Interface mutations in a 92-residue minibinder against a prolyl 4-hydroxylase-type domain from Candidatus Pelagibacterales

The target was the prolyl 4-hydroxylase alpha subunit Fe(2+) 2OG dioxygenase domain-containing protein from Candidatus Pelagibacterales, possibly one domain of a longer protein. Every structure and every effect on binding reported here was computed; none was measured in the laboratory.

Target sequence: MKTIDNFLDQKIFNKILSVILEAKFPWNFVNGKSKLQDGDFQFTHLFVDDGGQIVSPYYKIILPILKKIDPKSTYRVKANLTTKKEINKKSLMHVDTNLENIKTAVFYCNDNNGSTLFQNGKKVTSKANRIVIFDGHQKHCGVDCTDENIRVVINFNFYEK

Starting design, the first reference: DEDEDEDEDEDEDEDKYPAFLVKFIKEHKDNKDKLALFKKILFGTSGGSSGPDDLLDFKDFTPEELEVILKSRSPAVQKELVKLAKELLKKQ

Backbone model:
Amino acid sequence: MKTIDNFLDQKIFNKILSVILEAKFPWNFVNGKSKLQDGDFQFTHLFVDDGGQIVSPYYKIILPILKKIDPKSTYRVKANLTTKKEINKKSLMHVDTNLENIKTAVFYCNDNNGSTLFQNGKKVTSKANRIVIFDGHQKHCGVDCTDENIRVVINFNFYEK
Amino acid sequence: DEDEDEDEDEDEDEDKYPAFLVKFIKEHKDNKDKLALFKKILFGTSGGSSGPDDLLDFKDFTPEELEVILKSRSPAVQKELVKLAKELLKKQ
């Protein structure tokens, strides 16, 4: 597991953030968080669907992140937005995909007291312009924030060179 | 009695595929017919809606951005696009 702060140039990061937070940026409502109809919800935006297929007219904004990750190939890219909770609520421990040799990265878009929690007890707090890269077989979950209105991450599943 | 064809090495340098494809796309960006299958391969089709070529255009990307897009696709996809580009150039 590798965590990098200030991953992108600040001007580039600010542009990405401004686009994903504009009113016209499309967020899809999902009625469930750990499983369908579990009494919670989240919002998503799919940039790249399984197998590397580009599916978003906003795809351009993630190119600086992909350039710096420099993968052999990209499998899926999806943004998640969760809303403020009264407690730091954990989602279900999971892996994003069970494909062999896949890597996962979580890129954090804003500062908040939420986090990514790993099955081994390690925790990566949400900090703007931070990325964590780890083996795609490491179980992890999102932890909602209590100190900001939203927690936004962009998740990458990819094959490493 | 030359039984052998004079073939160049068939092992192309995969690292050069993105640069070749960027040049091809930029030189033909206004030729919708030549680039239609390229758009389909790169940007795909959303089920039950207008095709992705209505959502994204090669004109929306700089050459550097196109290179990142192409590098992020699998070597098999890149090779398929190179073969398509070479076939289209032969028809000129």

In the modelled complex, the binder used its third and fourth helices and nearby loops to cover target strand residues 52–54 and 72–74, the helical stretch from Tyr59 to Lys67, and adjoining loops. Binder Phe43 lay against target Ile54, and binder Leu55 and Leu56 against target Pro57. Binder Phe61, Glu65, Val68 and Ile69 covered the target helix around Lys60 and Leu63, with Glu65 also forming a salt bridge to Lys60. The backbones of binder Leu42 and Asp60 hydrogen-bonded to target Gln53 and Lys60, and that of Ser72 to the backbone of target Thr74. The side chain of binder Arg73 reached the backbone of target Gly52, while Pro75 touched target Lys72.

The first mutant carried valine in place of Phe43 and arginine in place of Ile69. It was strongly disfavored by the calculation, and the reference stayed. Phe43 had covered target Ile54, and Ile69 had sat against target Tyr59 and Leu63; neither replacement could be placed reliably. Arginine probably suited the greasy surface near Leu63 poorly, but the two mutations were not separated.

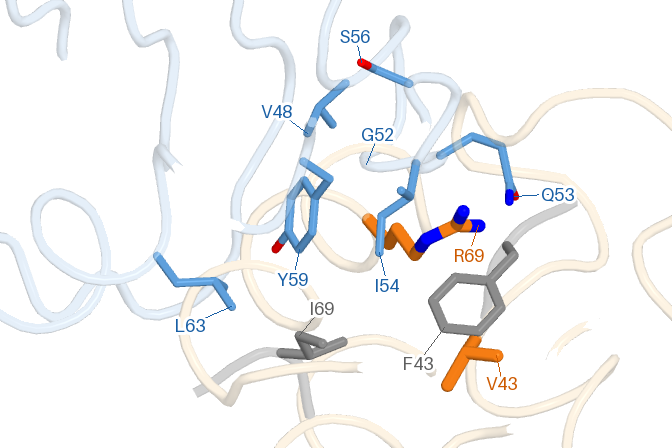
Close-up of valine in place of Phe43 and arginine in place of Ile69, laid onto the earlier design's pose, with old side chains gray, new ones orange and target residues including Ile54, Tyr59 and Leu63 blue. Here and below, any dashes link polar atoms that lie close in one sampled model; some don't hold up in repeat predictions, and the text doesn't count them.

Next came tyrosine in place of Leu56 together with arginine in place of Ser72. Predicted affinity decreased greatly, so this mutant was dropped. Leu56 had rested on target Pro57, and Ser72 had paired through its backbone with target Thr74. The model gave no dependable position for either new residue. The much larger side chain at 72 may have been hard to accommodate.

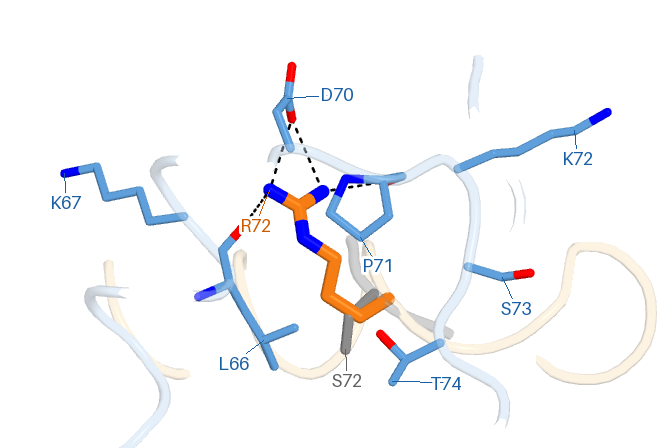
Close-up of arginine in place of Ser72, with target residues including Leu66, Ser73 and Thr74.

Tyrosine in place of Leu42 was then combined with methionine in place of Leu55. This mutant was inferior by the score, and the reference was kept. Tyr42 lay against target Ile54, and Met55 touched target Ile54 through Pro57, a broader patch than Leu55 had covered. Yet the contacts of Phe43 with Ile54, Leu56 with Pro57 and the Asp60 backbone with Lys60 disappeared. Those losses may have outweighed the gains, which included a salt bridge from binder Glu14 to target Lys72.

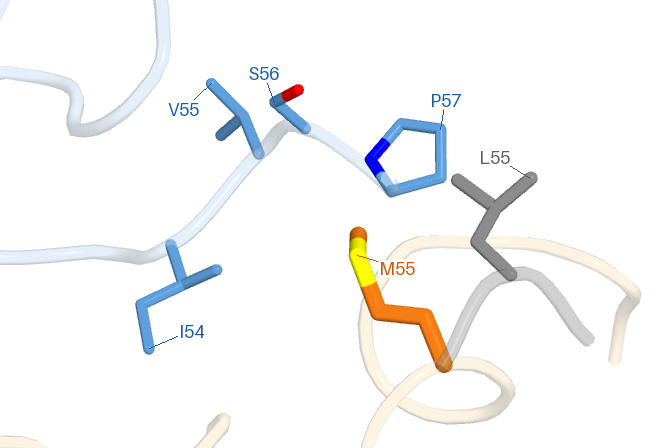
Close-up of methionine in place of Leu55, with target residues Ile54, Val55, Ser56 and Pro57.

The following mutant had lysine in place of Leu37 and alanine in place of Ser72. It was predicted to strengthen binding and became the new reference. Residue 37 had no steady target contact before or after, and residue 72 kept its backbone pairing with target Thr74. The contacts therefore do not explain the gain, although they show that the serine side chain was not needed for that pairing.

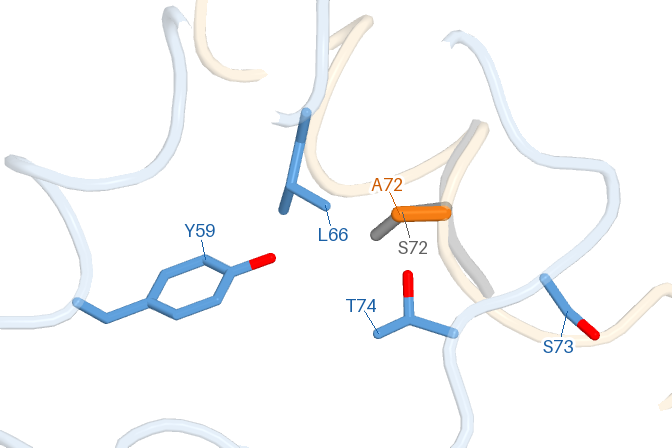
Close-up of alanine in place of Ser72, with target residues Tyr59, Leu66, Ser73 and Thr74.

On this new reference, histidine in place of Leu42 was joined by leucine in place of Glu65. The calculation strongly disfavored the pair, which was not carried forward. Leu42 now had only marginal contact with target Gln53 and Ile54, whereas Glu65 held its salt bridge to target Lys60. Leucine cannot replace that charge pairing, a likely part of the loss, but the mutant's interface was not confidently resolved.

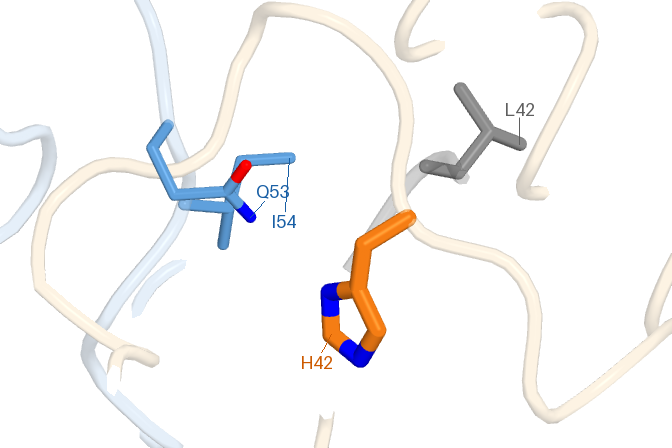
Close-up of histidine in place of Leu42, laid onto the earlier design's pose, with target residues Gln53 and Ile54.

Tyrosine in place of Leu42 was tried again, this time with asparagine in place of Ser74. Binding was predicted to weaken greatly, leaving the reference unchanged. Both original residues made only slight contact, Leu42 with target Gln53 and Ile54 and Ser74 with target Ser73. With neither new side chain reliably placed, the contacts offered no clear reason for so large a drop.

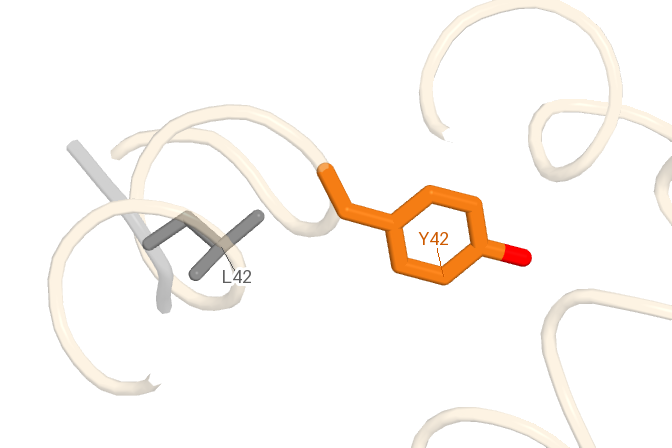
Close-up of tyrosine in place of Leu42, laid onto the earlier design's pose, with no target residue close enough to be drawn.

Another mutant paired leucine in place of Lys71 with valine in place of Ala72. It was far inferior by the score and was set aside. Binder Lys71 sat near target Lys161, an unfavorable meeting of like charges that leucine would remove. That apparent advantage did not rescue the mutant. Valine's extra bulk beside target Thr74 may have contributed, though no trustworthy pose was available to check.

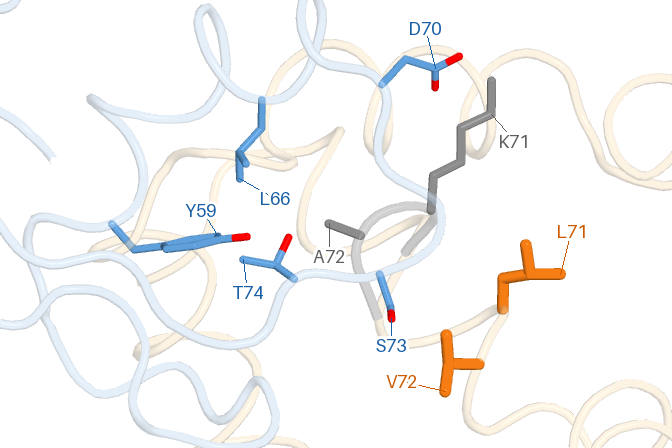
Close-up of leucine in place of Lys71 and valine in place of Ala72, laid onto the earlier design's pose, with target residues including Asp70, Ser73 and Thr74.

Proline in place of Leu42 and serine in place of Gly44 were tested together. Predicted affinity fell sharply, and the reference remained in place. Pro42 lost the slight contact with the target strand, while Ser44 gained one with target Gln53. Binder Leu56 moved from target Pro57 to Ile54. Proline's rigid backbone may have disturbed this segment, but the effect of serine cannot be separated from it.

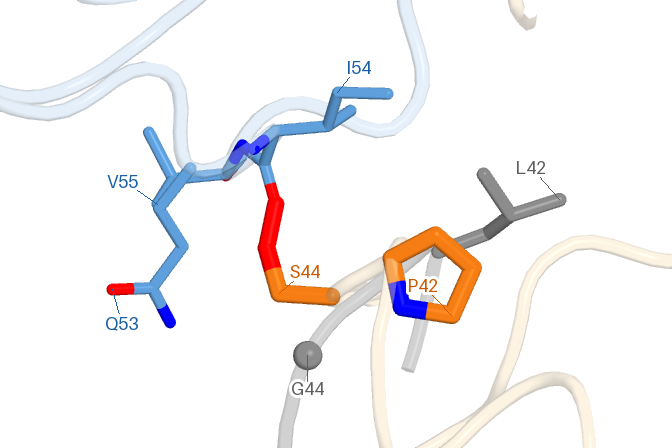
Close-up of proline in place of Leu42 and serine in place of Gly44, with target residues Gln53, Ile54 and Val55.

Histidine in place of Lys71 accompanied asparagine in place of Arg73. The mutant was heavily disfavored by the calculation and went no further. In the reference, the Arg73 side chain hydrogen-bonded to the backbone of target Gly52. Asparagine is polar but shorter, so it may not have reached as far; its modelled position was too uncertain to tell.

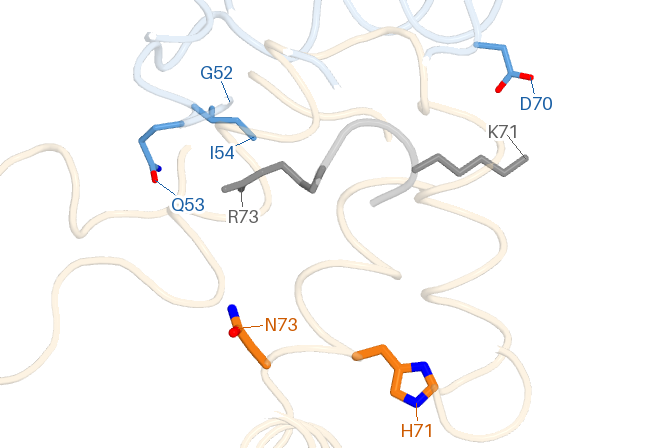
Close-up of histidine in place of Lys71 and asparagine in place of Arg73, laid onto the earlier design's pose, with target residues Gly52, Gln53, Ile54 and Asp70.

Tyrosine in place of Leu42 was next combined with isoleucine in place of Phe43. A large loss of binding was predicted, and the reference was retained. Phe43 had lain flat ground for contact with target Ile54, and isoleucine, though also greasy, lacks its aromatic ring. That may have mattered, but Tyr42 was present too, and neither residue was placed with certainty.

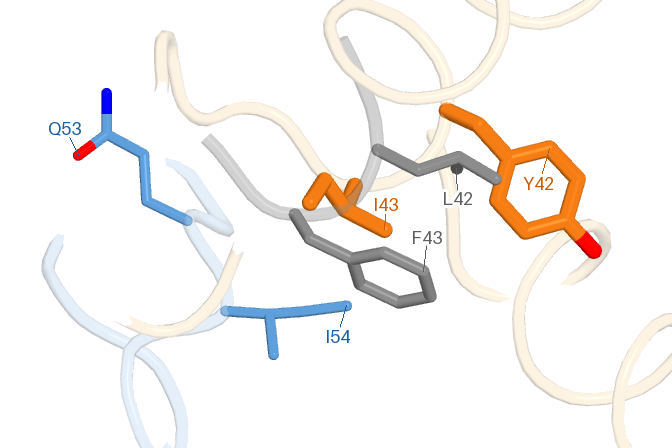
Close-up of tyrosine in place of Leu42 and isoleucine in place of Phe43, with target residues Gln53 and Ile54.

The mutant with proline in place of Phe61 and leucine in place of Ala72 followed. It was far inferior by the score and was discarded. Pro61 lost the contacts Phe61 had made with target Lys60 and Leu63. Leu72 did find target Val48, Ile54 and Thr74, but its backbone pairing with Thr74 was gone and the whole binder shifted. Leucine's size probably helped to force that shift.

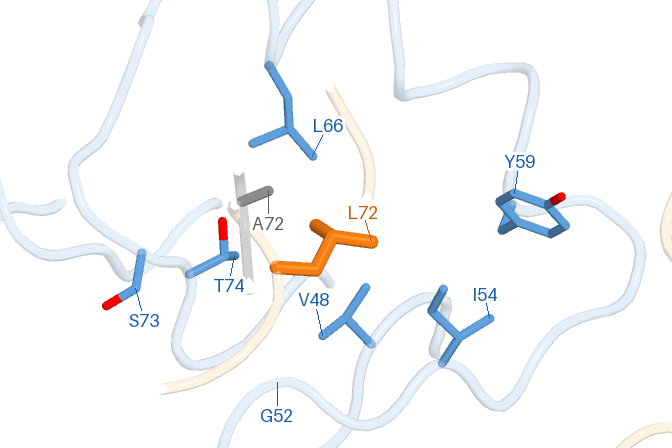
Close-up of leucine in place of Ala72, with target residues including Val48, Ile54 and Thr74.

Alanine in place of Leu42 was paired with leucine in place of Arg73. Binding was predicted to be much weaker, so the reference stood. Ala42 had no steady contact, and Leu73 only grazed target Ser73, giving up the hydrogen bond to the Gly52 backbone. A greasy side chain cannot form that bond, a probable share of the cost. Leu56 also left target Pro57.

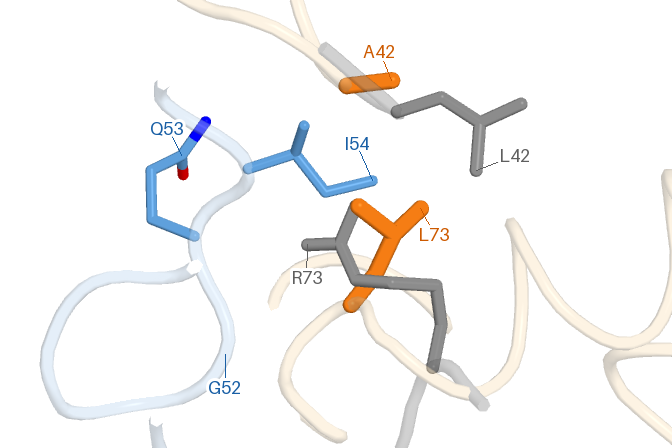
Close-up of alanine in place of Leu42 and leucine in place of Arg73, with target residues Gly52, Gln53 and Ile54.

Phenylalanine in place of Ala72 was combined with asparagine in place of Arg73. The calculation disfavored this mutant strongly, and it was not adopted. The bulky ring may have crowded the site by target Thr74, while the Arg73 link to target Gly52 was again at risk. The new interface was too uncertain to apportion blame.

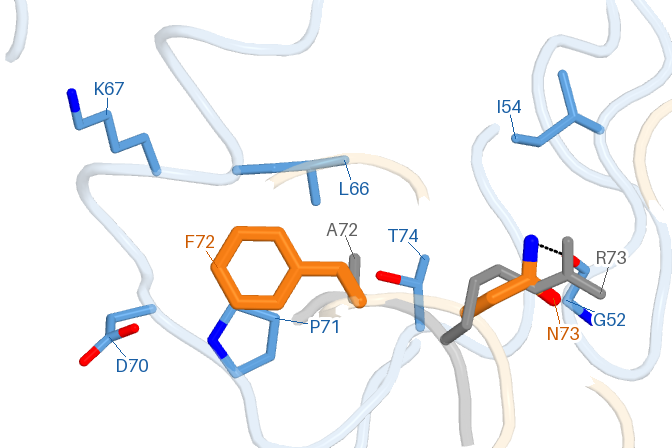
Close-up of phenylalanine in place of Ala72 and asparagine in place of Arg73, with target residues including Gly52, Leu66 and Thr74.

Isoleucine in place of Ala72 came with lysine in place of Ser74. Predicted affinity again decreased greatly, and the reference was unchanged. Ala72 had offered a small side chain and a backbone pairing with target Thr74; Ser74 had made slight contact with target Ser73. Isoleucine's added bulk is a plausible problem, but no reliable pose confirmed it.

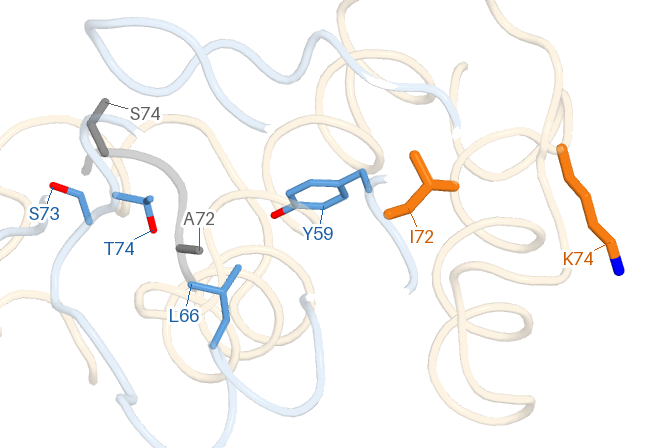
Close-up of isoleucine in place of Ala72 and lysine in place of Ser74, laid onto the earlier design's pose, with target residues Tyr59, Leu66, Ser73 and Thr74.

Tyrosine in place of Glu65 was tested with glutamine in place of Arg73. The score was essentially level with the reference, which was kept. Tyr65 gave up the salt bridge to target Lys60 but lay against target Leu63 and Pro64. Gln73 kept only light contact around target Gly52. New contact between binder Glu64 and target Lys67 may have helped offset the losses.

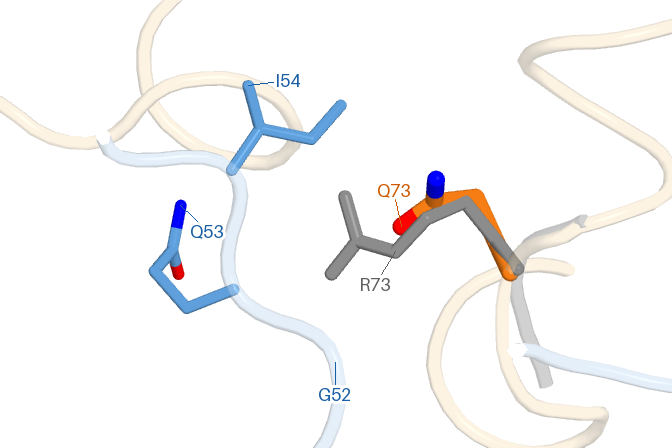
Close-up of glutamine in place of Arg73, with target residues Gly52, Gln53 and Ile54.

Leucine in place of Phe43 and lysine in place of Leu55 were then introduced together. Predicted binding was nearly unchanged, so the reference was not replaced. Leu43 made only light contact with target Gln53 and Ile54, and Lys55 lost target Pro57. Why these losses cost so little is not evident from the contacts.

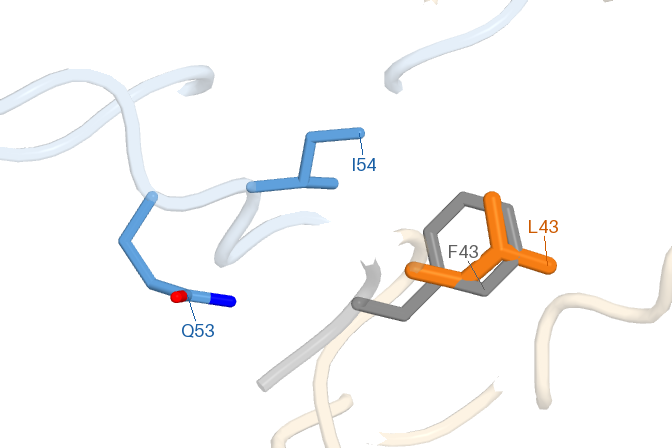
Close-up of leucine in place of Phe43, with target residues Gln53 and Ile54.

Phenylalanine in place of Ile69 was joined by arginine in place of Lys71. The mutant was far inferior by the score and was rejected. Phe69 touched target Ile54 and Tyr59 but no longer Leu63, while Arg71 kept the like-charge clash with target Lys161. Binder Arg73 even gained contacts with Ile54 and Tyr59. The contacts alone do not account for the size of the loss.

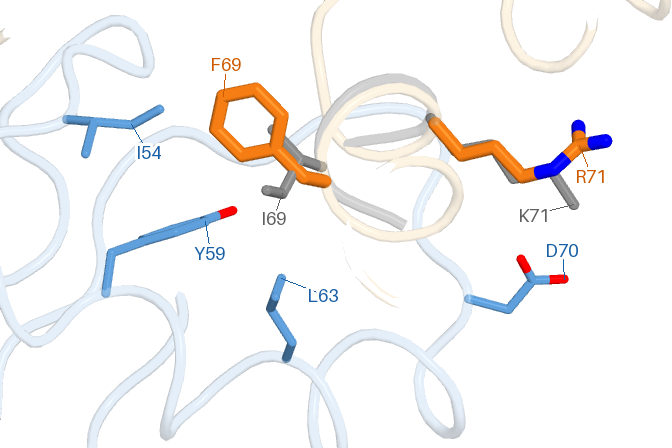
Close-up of phenylalanine in place of Ile69 and arginine in place of Lys71, with target residues Ile54, Tyr59, Leu63 and Asp70.

The last mutant had alanine in place of Pro52 and methionine in place of Ile69. It was favored by the calculation and became the reference. Residue 52 had no steady target contact in either version. Met69 exchanged target Leu63 for Ile54 while keeping Tyr59, and the backbones of binder Leu42 and Gly44 now paired with that of Ile54. Methionine's flexible, greasy side chain may suit this surface, but the pair was not tested separately.

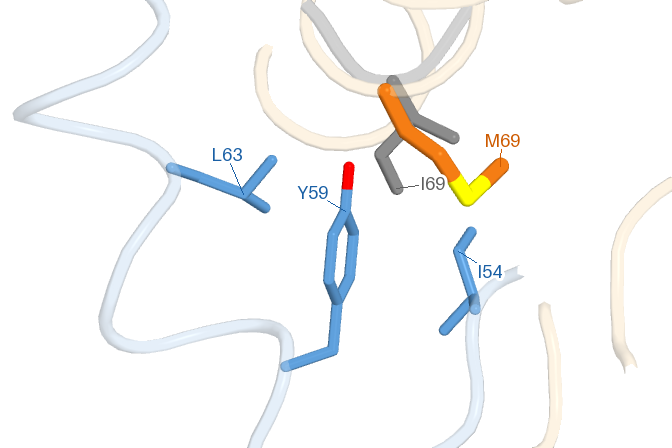
Close-up of methionine in place of Ile69, with target residues Ile54, Tyr59 and Leu63.

This last reference was the best design overall and was predicted to bind better than the start. It carried lysine at 37, alanine at 52, methionine at 69 and alanine at 72.

Final design: DEDEDEDEDEDEDEDKYPAFLVKFIKEHKDNKDKLAKFKKILFGTSGGSSGADDLLDFKDFTPEELEVMLKARSPAVQKELVKLAKELLKKQ

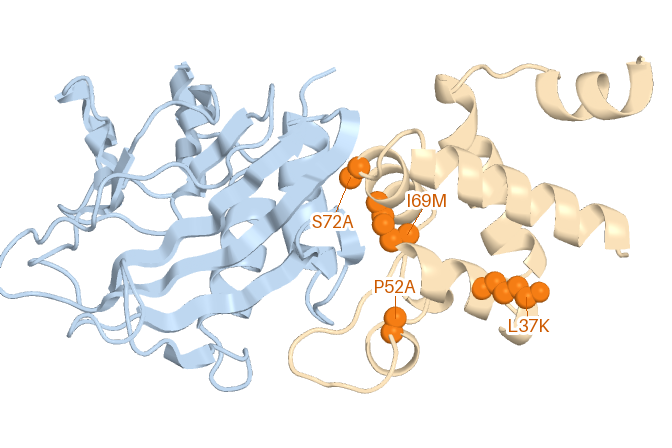
The whole final complex, with the target pale blue, the binder pale orange and the side chains that differ from the start shown as orange spheres.

For this target, the predictions favored a mostly greasy contact surface fixed at its edges by polar links. Binder Phe43 met target Ile54, Leu55 and Leu56 met Pro57, and Phe61 and Val68 covered the helix around Leu63. Position 43 tolerated leucine in one pairing, while valine and isoleucine appeared only in mutants that scored poorly. At 69, an uncharged, flexible, greasy side chain was favored; the mutants with arginine or phenylalanine there fared much worse. Position 72 called for a small residue beside target Thr74, since every larger one tried came with a large predicted loss, always alongside a second mutation.

Leucine remained the safest choice at 42, where tyrosine, histidine, proline and alanine all appeared in weaker mutants. Arg73 was best kept for its link to the Gly52 backbone: glutamine was tolerated in one pairing, but asparagine and leucine were not. Glu65 suited target Lys60, although tyrosine also held up in that same pairing. Lys71 sat near a like charge, yet none of its replacements came with a gain. The predictions thus advise against bulk at 72, charge at 69 and proline at 42 or 61, with the caution that all these mutations were tested in pairs.